Q: How does a small protein grip a site where arginines and lysines surround nonpolar side chains and an exposed strand edge? The target is a bacterial DUF3140 domain-containing protein, and the design is a 69-residue minibinder.

Target: MHLSPGDEADIRTEFARLANLTQAELRAWLKTPQSRKVGMVRKGESESVGRQSARRILAIRDTPVADLTDADYRHMKKVIGFHRRHLAQRPWGDVADTRWRWSLMNWAHDPLKR

Starting binder: DFDQEDYDRLLHEVAAEAERRGMTPEQATELFLRLLAEHGATIHGADPAERQQALRRLAAERARVRRRR

Co-folded model of the target and the binder:
């Protein structure tokens, strides 16, 4: 991946804006049964791509900016893309107990927050 | 590996094909799950809930495809 320092700063800004669960909230979410009920699972893996993303997000947010790798920026872009695609798909009615919301929360976004 | 973007793209492509061919929700769901399995992936909970979730996801995506036409 070929990113300028300006591109990296833009990615960090959008990632921080969209990933609205705190580290503590995301860690707590991963312990819930709802977090485990959603997402795609690849052959040979023990948890969904979404839960793997949550763990990667936790690690990224614990990493000093100077130490972020190209792989970290690639993942932040994937998270931004996921948020944009799936926020556009909000179901009608109460979303609190929907697979839509639960999927977004594995990617560190709670659409009911704020 | 087959990643979340590949999954989202496959879902869209199956929905678009299902709209073009006038597939029933059941036909589209079976196609999607078969293609997903060919890529070595499942939707979490490989049981009746998986099929129902796929059916709902495809119905929503087919509606989005229709709005773009």
């Amino acid at each position: 991946m070929h990113l300028s320092p300006g591109d990296e700063a833009d990615i960090r800004t959008e990632f921080a804006r969209l990933a609205n669960l705190t580290q503590a909230e995301l860690r707590a979410w991963l312990k819930t049964p709802q977090s485990r009920k959603v997402g795609m699972v690849r052959k040979g893996e023990s948890e969904s791509v979404g839960r793997q993303s949550a763990r990667r997000i936790l690690a990224i947010r614990d990493t000093p900016v100077a130490d972020l790798t190209d792989a970290d920026y690639r993942h932040m872009k994937k998270v931004i893309g996921f948020h944009r695609r799936h926020l556009a798909q909000r179901p009608w009615g109460d979303v609190a107990d929907t697979r839509w919301r639960w999927s977004l929360m594995n990617w560190a976004h709670d659409p009911l927050k704020r | 590996d087959f990643d979340q973007e590949d999954y989202d793209r496959l879902l869209h492509e199956v929905a678009a094909e299902a709209e073009r061919r006038g597939m029933t929700p059941e036909q589209a769901t079976e196609l999607f799950l078969r293609l997903l399995a060919e890529h070595g992936a499942t939707i979490h909970g490989a049981d009746p809930a998986e099929r129902q979730q796929a059916l709902r996801r495809l119905a929503a995506e087919r509606a989005r495809v229709r709005r773009r036409r």

A: It has to reconcile charge, shape and hydrogen bonding. All structures and binding outcomes here are computed predictions, not measurements. Each round is compared with the baseline, the best design so far.

Q: Does A41M with I43Y improve predicted binding?

A: No, it makes it far worse. In the binder's strand, Ala41 rests against target Met40, and Ile43 grazes target Gly39. Larger side chains may crowd this edge, but the variant has no reliable pose, and neither mutation can be blamed alone.

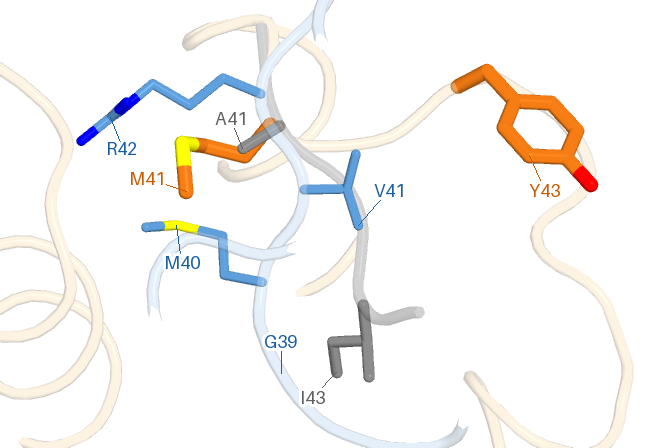
A41M and I43Y overlaid on the baseline pose near target Gly39 to Arg42, with old side chains gray, new ones orange and target residues blue. These views use one predicted model apiece and draw its polar contacts as dashes; the text follows the consensus of the predictions, so the two can differ.

Q: Does G40E weaken the modelled interaction?

A: Yes, severely. The binder's loop residue Gly40 makes a backbone hydrogen bond with target Lys43, and with glutamate no convincing complex forms. The loop may need glycine's small size or flexibility.

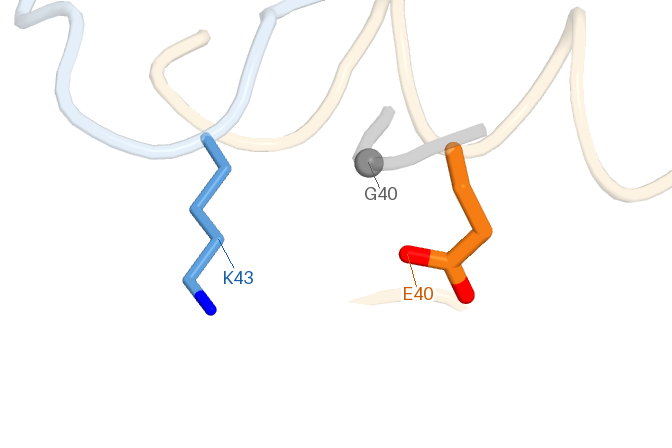
G40E overlaid on the baseline pose beside target Lys43.

Q: Quick check on E5K with A49I: gain, loss, or wash?

A: A large predicted loss. Binder Glu5, in the first helix, brushes target Arg85, while Ala49, in the third, brushes target Arg99. Lysine could be repelled here, but the variant's placement is too uncertain to tell.

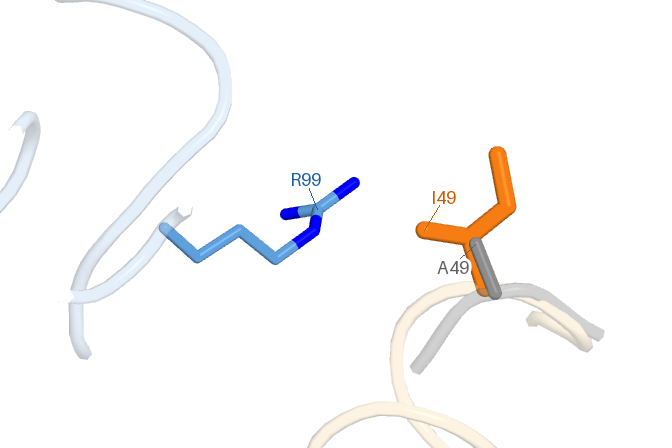
A49I overlaid on the baseline pose beside target Arg99.

Q: Does H44V retain less predicted affinity than the baseline?

A: No, it holds far more, and becomes the baseline. In a binder loop, His44 lies against target Arg36, Lys37 and Val38 and hydrogen-bonds to the Arg36 backbone. Valine gives up Arg36, keeps the backbone bond to target Gly39, and nestles against Lys37, Val38, Gly39 and Val41. A compact, branched, nonpolar group seems to fit better.

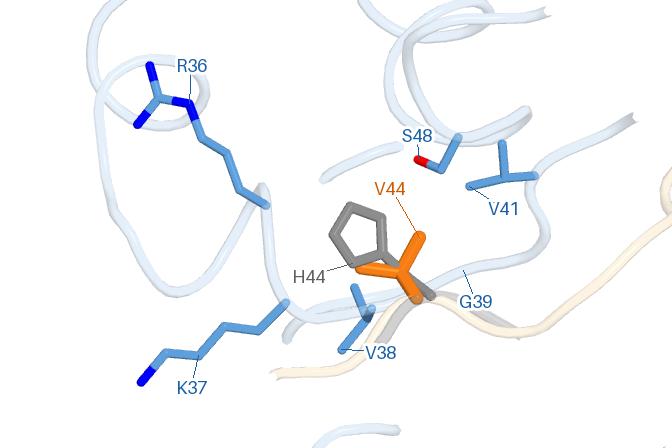
H44V among target Arg36 to Gly39 and Val41.

Q: Does A46D with Q53F improve predicted binding?

A: Yes, greatly, and both carry forward. Binder Gln53, in the third helix, has no stable contact in this baseline, whereas phenylalanine lies against target Arg99 and Trp100. Loop position 46 has no lasting contact either way. Binder Asp47 also gains a salt bridge to Arg99, and Glu50 engages target Val38 and Gly39, while Ala41 leaves target Met40. The credit belongs to the pair.

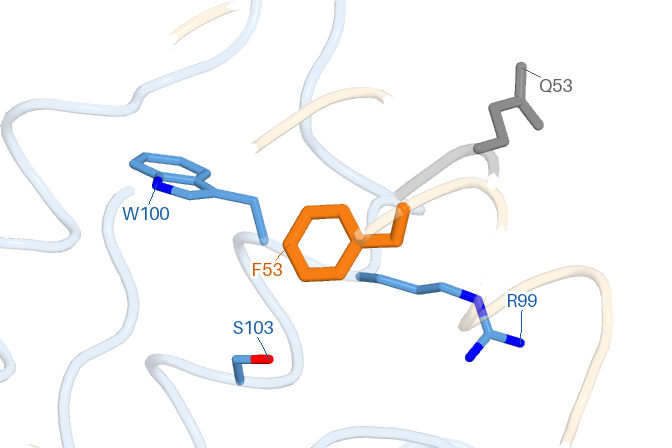
Q53F near target Arg99 and Trp100, with the old binder overlaid on the new pose.

Q: Does V44A weaken the modelled interaction?

A: Yes, sharply. Alanine keeps the backbone bond to target Gly39 but packs only against Val38, which binder Glu50 no longer packs against. A single methyl group is probably too small for the space.

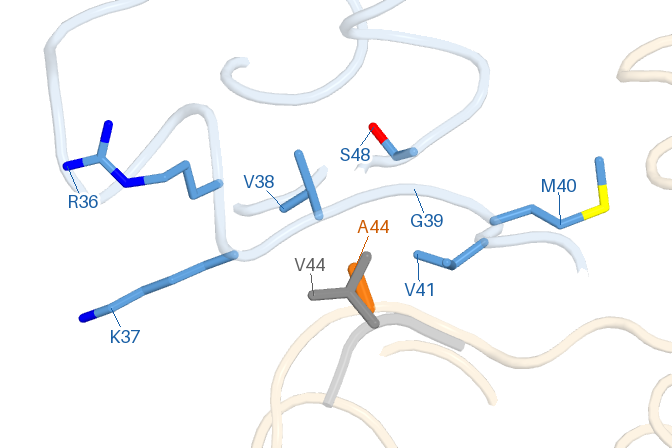
V44A beside target Arg36 to Val41.

Q: T42L with F53E: gain, loss, or wash?

A: A heavy predicted loss, with no dependable pose. In the baseline, binder Thr42 pairs its backbone with target Val41, and Phe53 covers target Arg99 and Trp100. Disturbing either patch could be responsible.

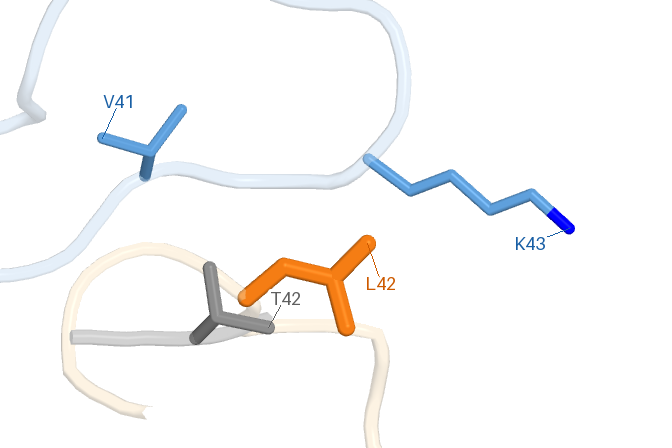
T42L overlaid on the baseline pose near target Val41 and Lys43.

Q: Does V44S retain less predicted affinity?

A: Yes, much less. Serine hydrogen-bonds to the backbone of target Val38 and Gly39, but its packing shrinks to Val38. The added polar bonds apparently cannot replace valine's nonpolar bulk.

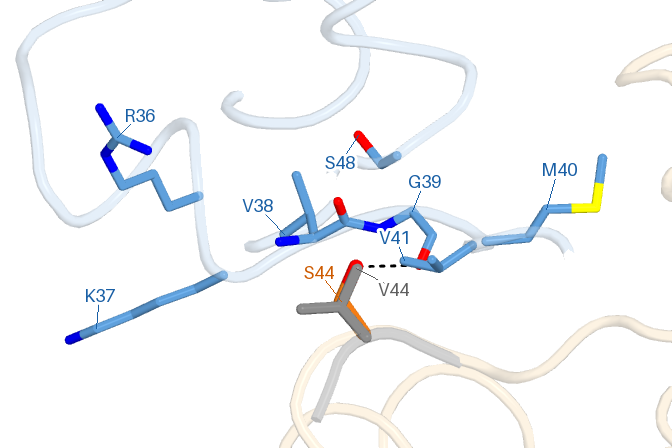
V44S beside target Arg36 to Val41.

Q: Does T42M improve predicted binding?

A: No, it makes it far worse. The backbone bond to target Val41 survives, so the contacts don't explain it. Threonine's branching near the backbone favors strands, which may matter here.

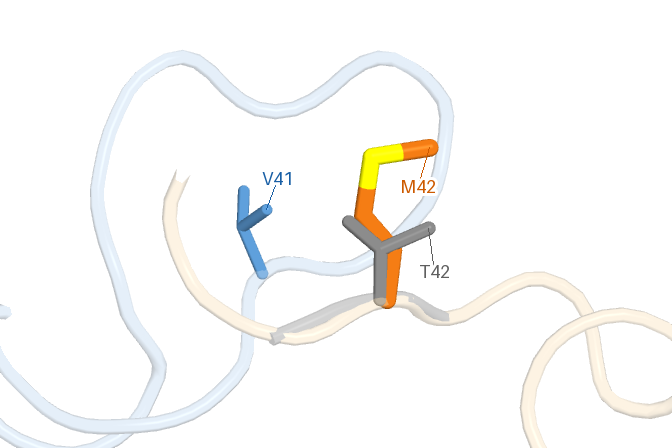
T42M beside target Val41.

Q: Does A54V weaken the modelled interaction?

A: No, the interaction tightens, and Val54 joins the baseline. Neither residue makes a stable target contact from this spot in the binder's third helix, so any effect is presumably indirect, perhaps through internal packing.

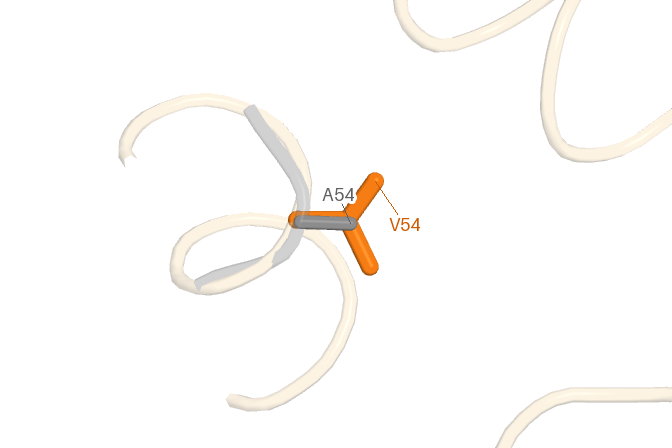
A54V, with no target residue close enough to draw.

Q: And F2E: gain, loss, or wash?

A: A large predicted loss. In the binder's opening loop, Phe2 leans on target Met40 and bonds through its backbone to Arg42. Glutamate loses both and only skims target Lys78, whose salt bridge to binder Asp3 also breaks. New contacts elsewhere, including binder Leu36 on Met40, do not appear to compensate.

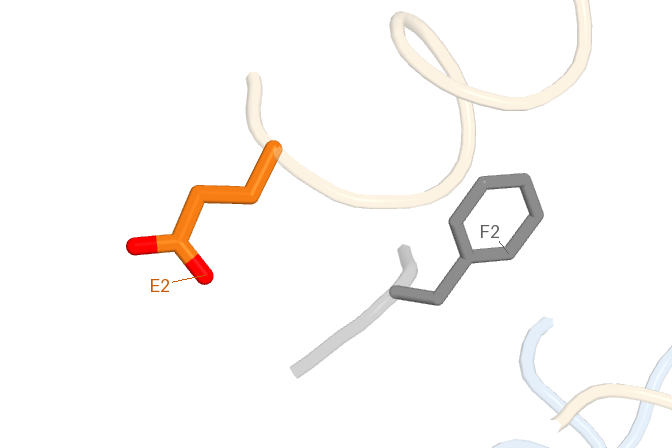
F2E, with the old binder overlaid on the new pose and no target residue close enough to draw.

Q: Does E50D retain less predicted affinity?

A: Yes, far less. From the binder's third helix, Glu50 touches target Val38, hydrogen-bonds to the Gly39 backbone and forms a salt bridge with Arg99. Aspartate keeps only the bridge, and binder Val44 loses target Val41. With the same charge but one carbon fewer, it probably lacks the reach.

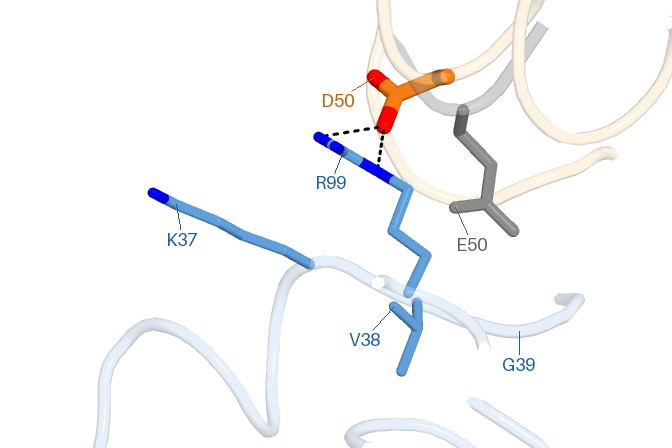
E50D near target Val38, Gly39 and Arg99.

Q: Does F2D improve predicted binding?

A: No, it makes it much worse. Aspartate settles against target Lys78 instead of Met40 and Arg42, and binder Asp3 again loses its Lys78 bridge. Both acids suggest that covering methionine matters more here than adding negative charge.

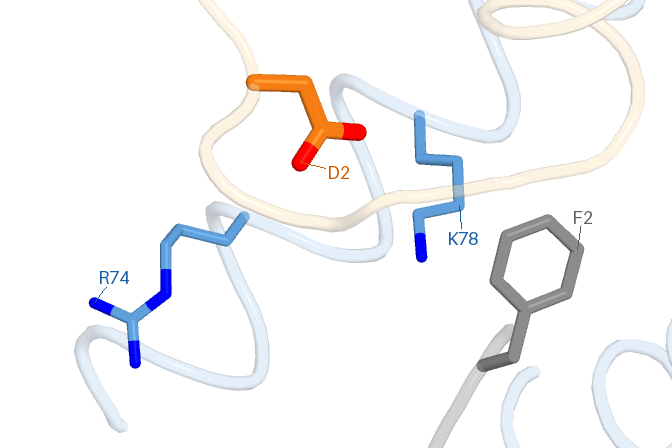
F2D near target Arg74 and Lys78, with the old binder overlaid on the new pose.

Q: Does F53Y weaken the modelled interaction?

A: No, it is essentially unaffected, and Phe53 stays. Either ring rests on target Arg99 and Trp100, so the hydroxyl seems to add little.

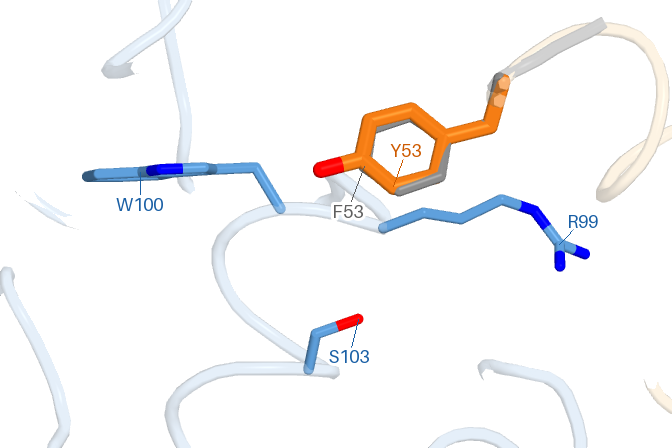
F53Y beside target Arg99, Trp100 and Ser103.

Q: Is V44H a gain, a loss, or a wash?

A: A predicted loss. Histidine regains its hold on target Arg36 and touches Lys37, Val38 and Val41, but lacks the packing valine now has against Gly39 and Met40. That agrees with the earlier comparison of the two.

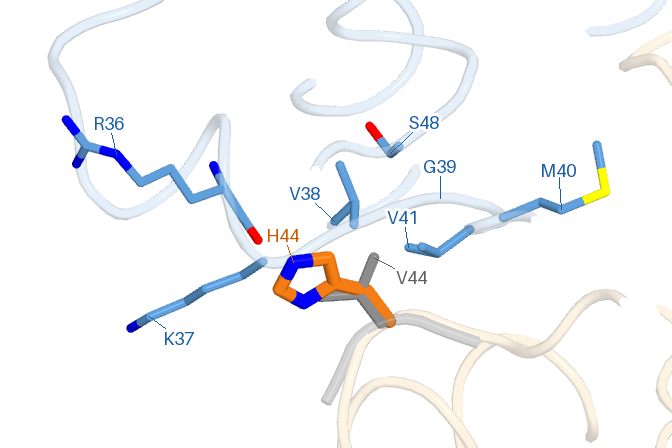
V44H beside target Arg36 to Val41.

Q: Does D1E with A49E retain less predicted affinity?

A: No, about the same, so the baseline stands. At the binder's tip, Glu1 adds a salt bridge with target Arg42 while remaining near the like-charged Glu45. Binder Glu49 turns a glancing contact with target Arg99 into another bridge. Such pairs may barely repay the cost of shedding water.

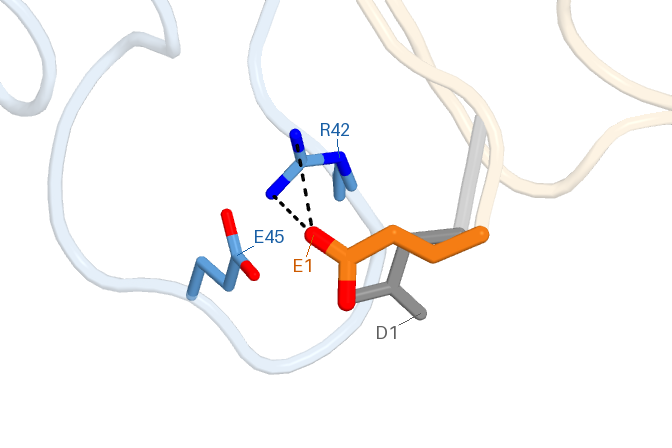
D1E near target Arg42 and Glu45.

Q: Does E30A with F53Q improve predicted binding?

A: No, it's roughly neutral, and neither is kept. Position 30, in the binder's second helix, has no stable target contact before or after. Gln53 keeps target Arg99 but loses Trp100. Unless E30A masks a loss, the ring is dispensable here, which cautions against crediting it alone for the earlier paired gain.

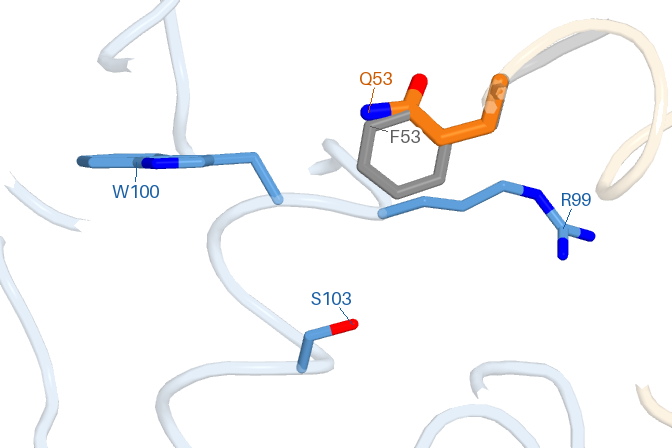
F53Q beside target Arg99, Trp100 and Ser103.

Q: Does G40W with V44Y weaken the modelled interaction?

A: Yes, drastically, leaving no trustworthy pose. Binder Gly40 and Val44 flank the strand, bonding to the backbone of target Lys43 and Gly39. Bulky rings could obstruct either end, though this round cannot separate them.

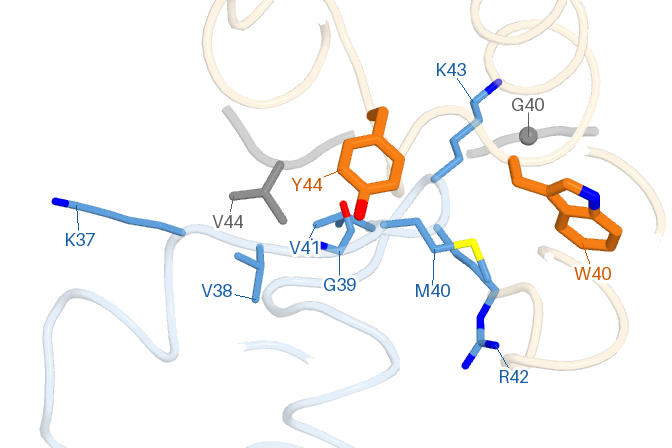
G40W and V44Y overlaid on the baseline pose along target Lys37 to Lys43.

Q: Which design comes out best?

A: The one carrying H44V, A46D, Q53F and A54V, predicted to bind far better than the start: DFDQEDYDRLLHEVAAEAERRGMTPEQATELFLRLLAEHGATIVGDDPAERQFVLRRLAAERARVRRRR

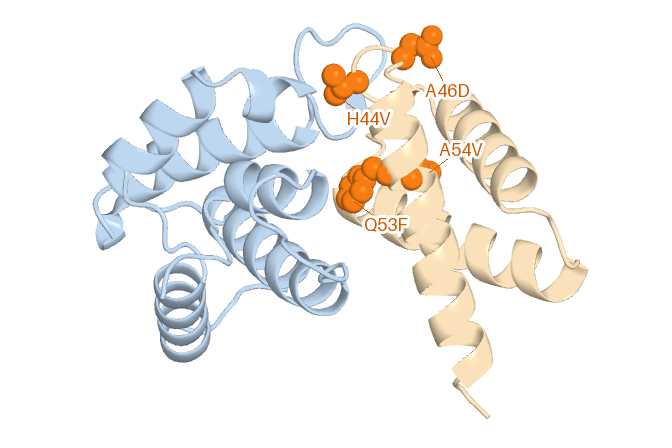
The final complex, with the target pale blue, the binder pale orange and side chains that differ from the start as orange spheres.

Q: What does this target want from a binder?

A: The predictions favor backbone pairing along target Gly39 to Lys43, with binder Gly40, Thr42 and a compact, nonpolar Val44. They favor Phe2, alongside Tyr7, over target Met40, and a full-length glutamate at binder position 50. Binder Asp3, Asp8 and Asp47 meet the surrounding positive charges, and Val54 seems to help indirectly. Position 53 accepts phenylalanine or tyrosine, and glutamine at least alongside E30A.

They disfavor acids at binder positions 2 and 40, methionine at 42, aspartate at 50, and alanine, serine or histidine at 44. Bulky pairs in or beside the strand also fare poorly, and extra salt bridges do not guarantee a predicted gain.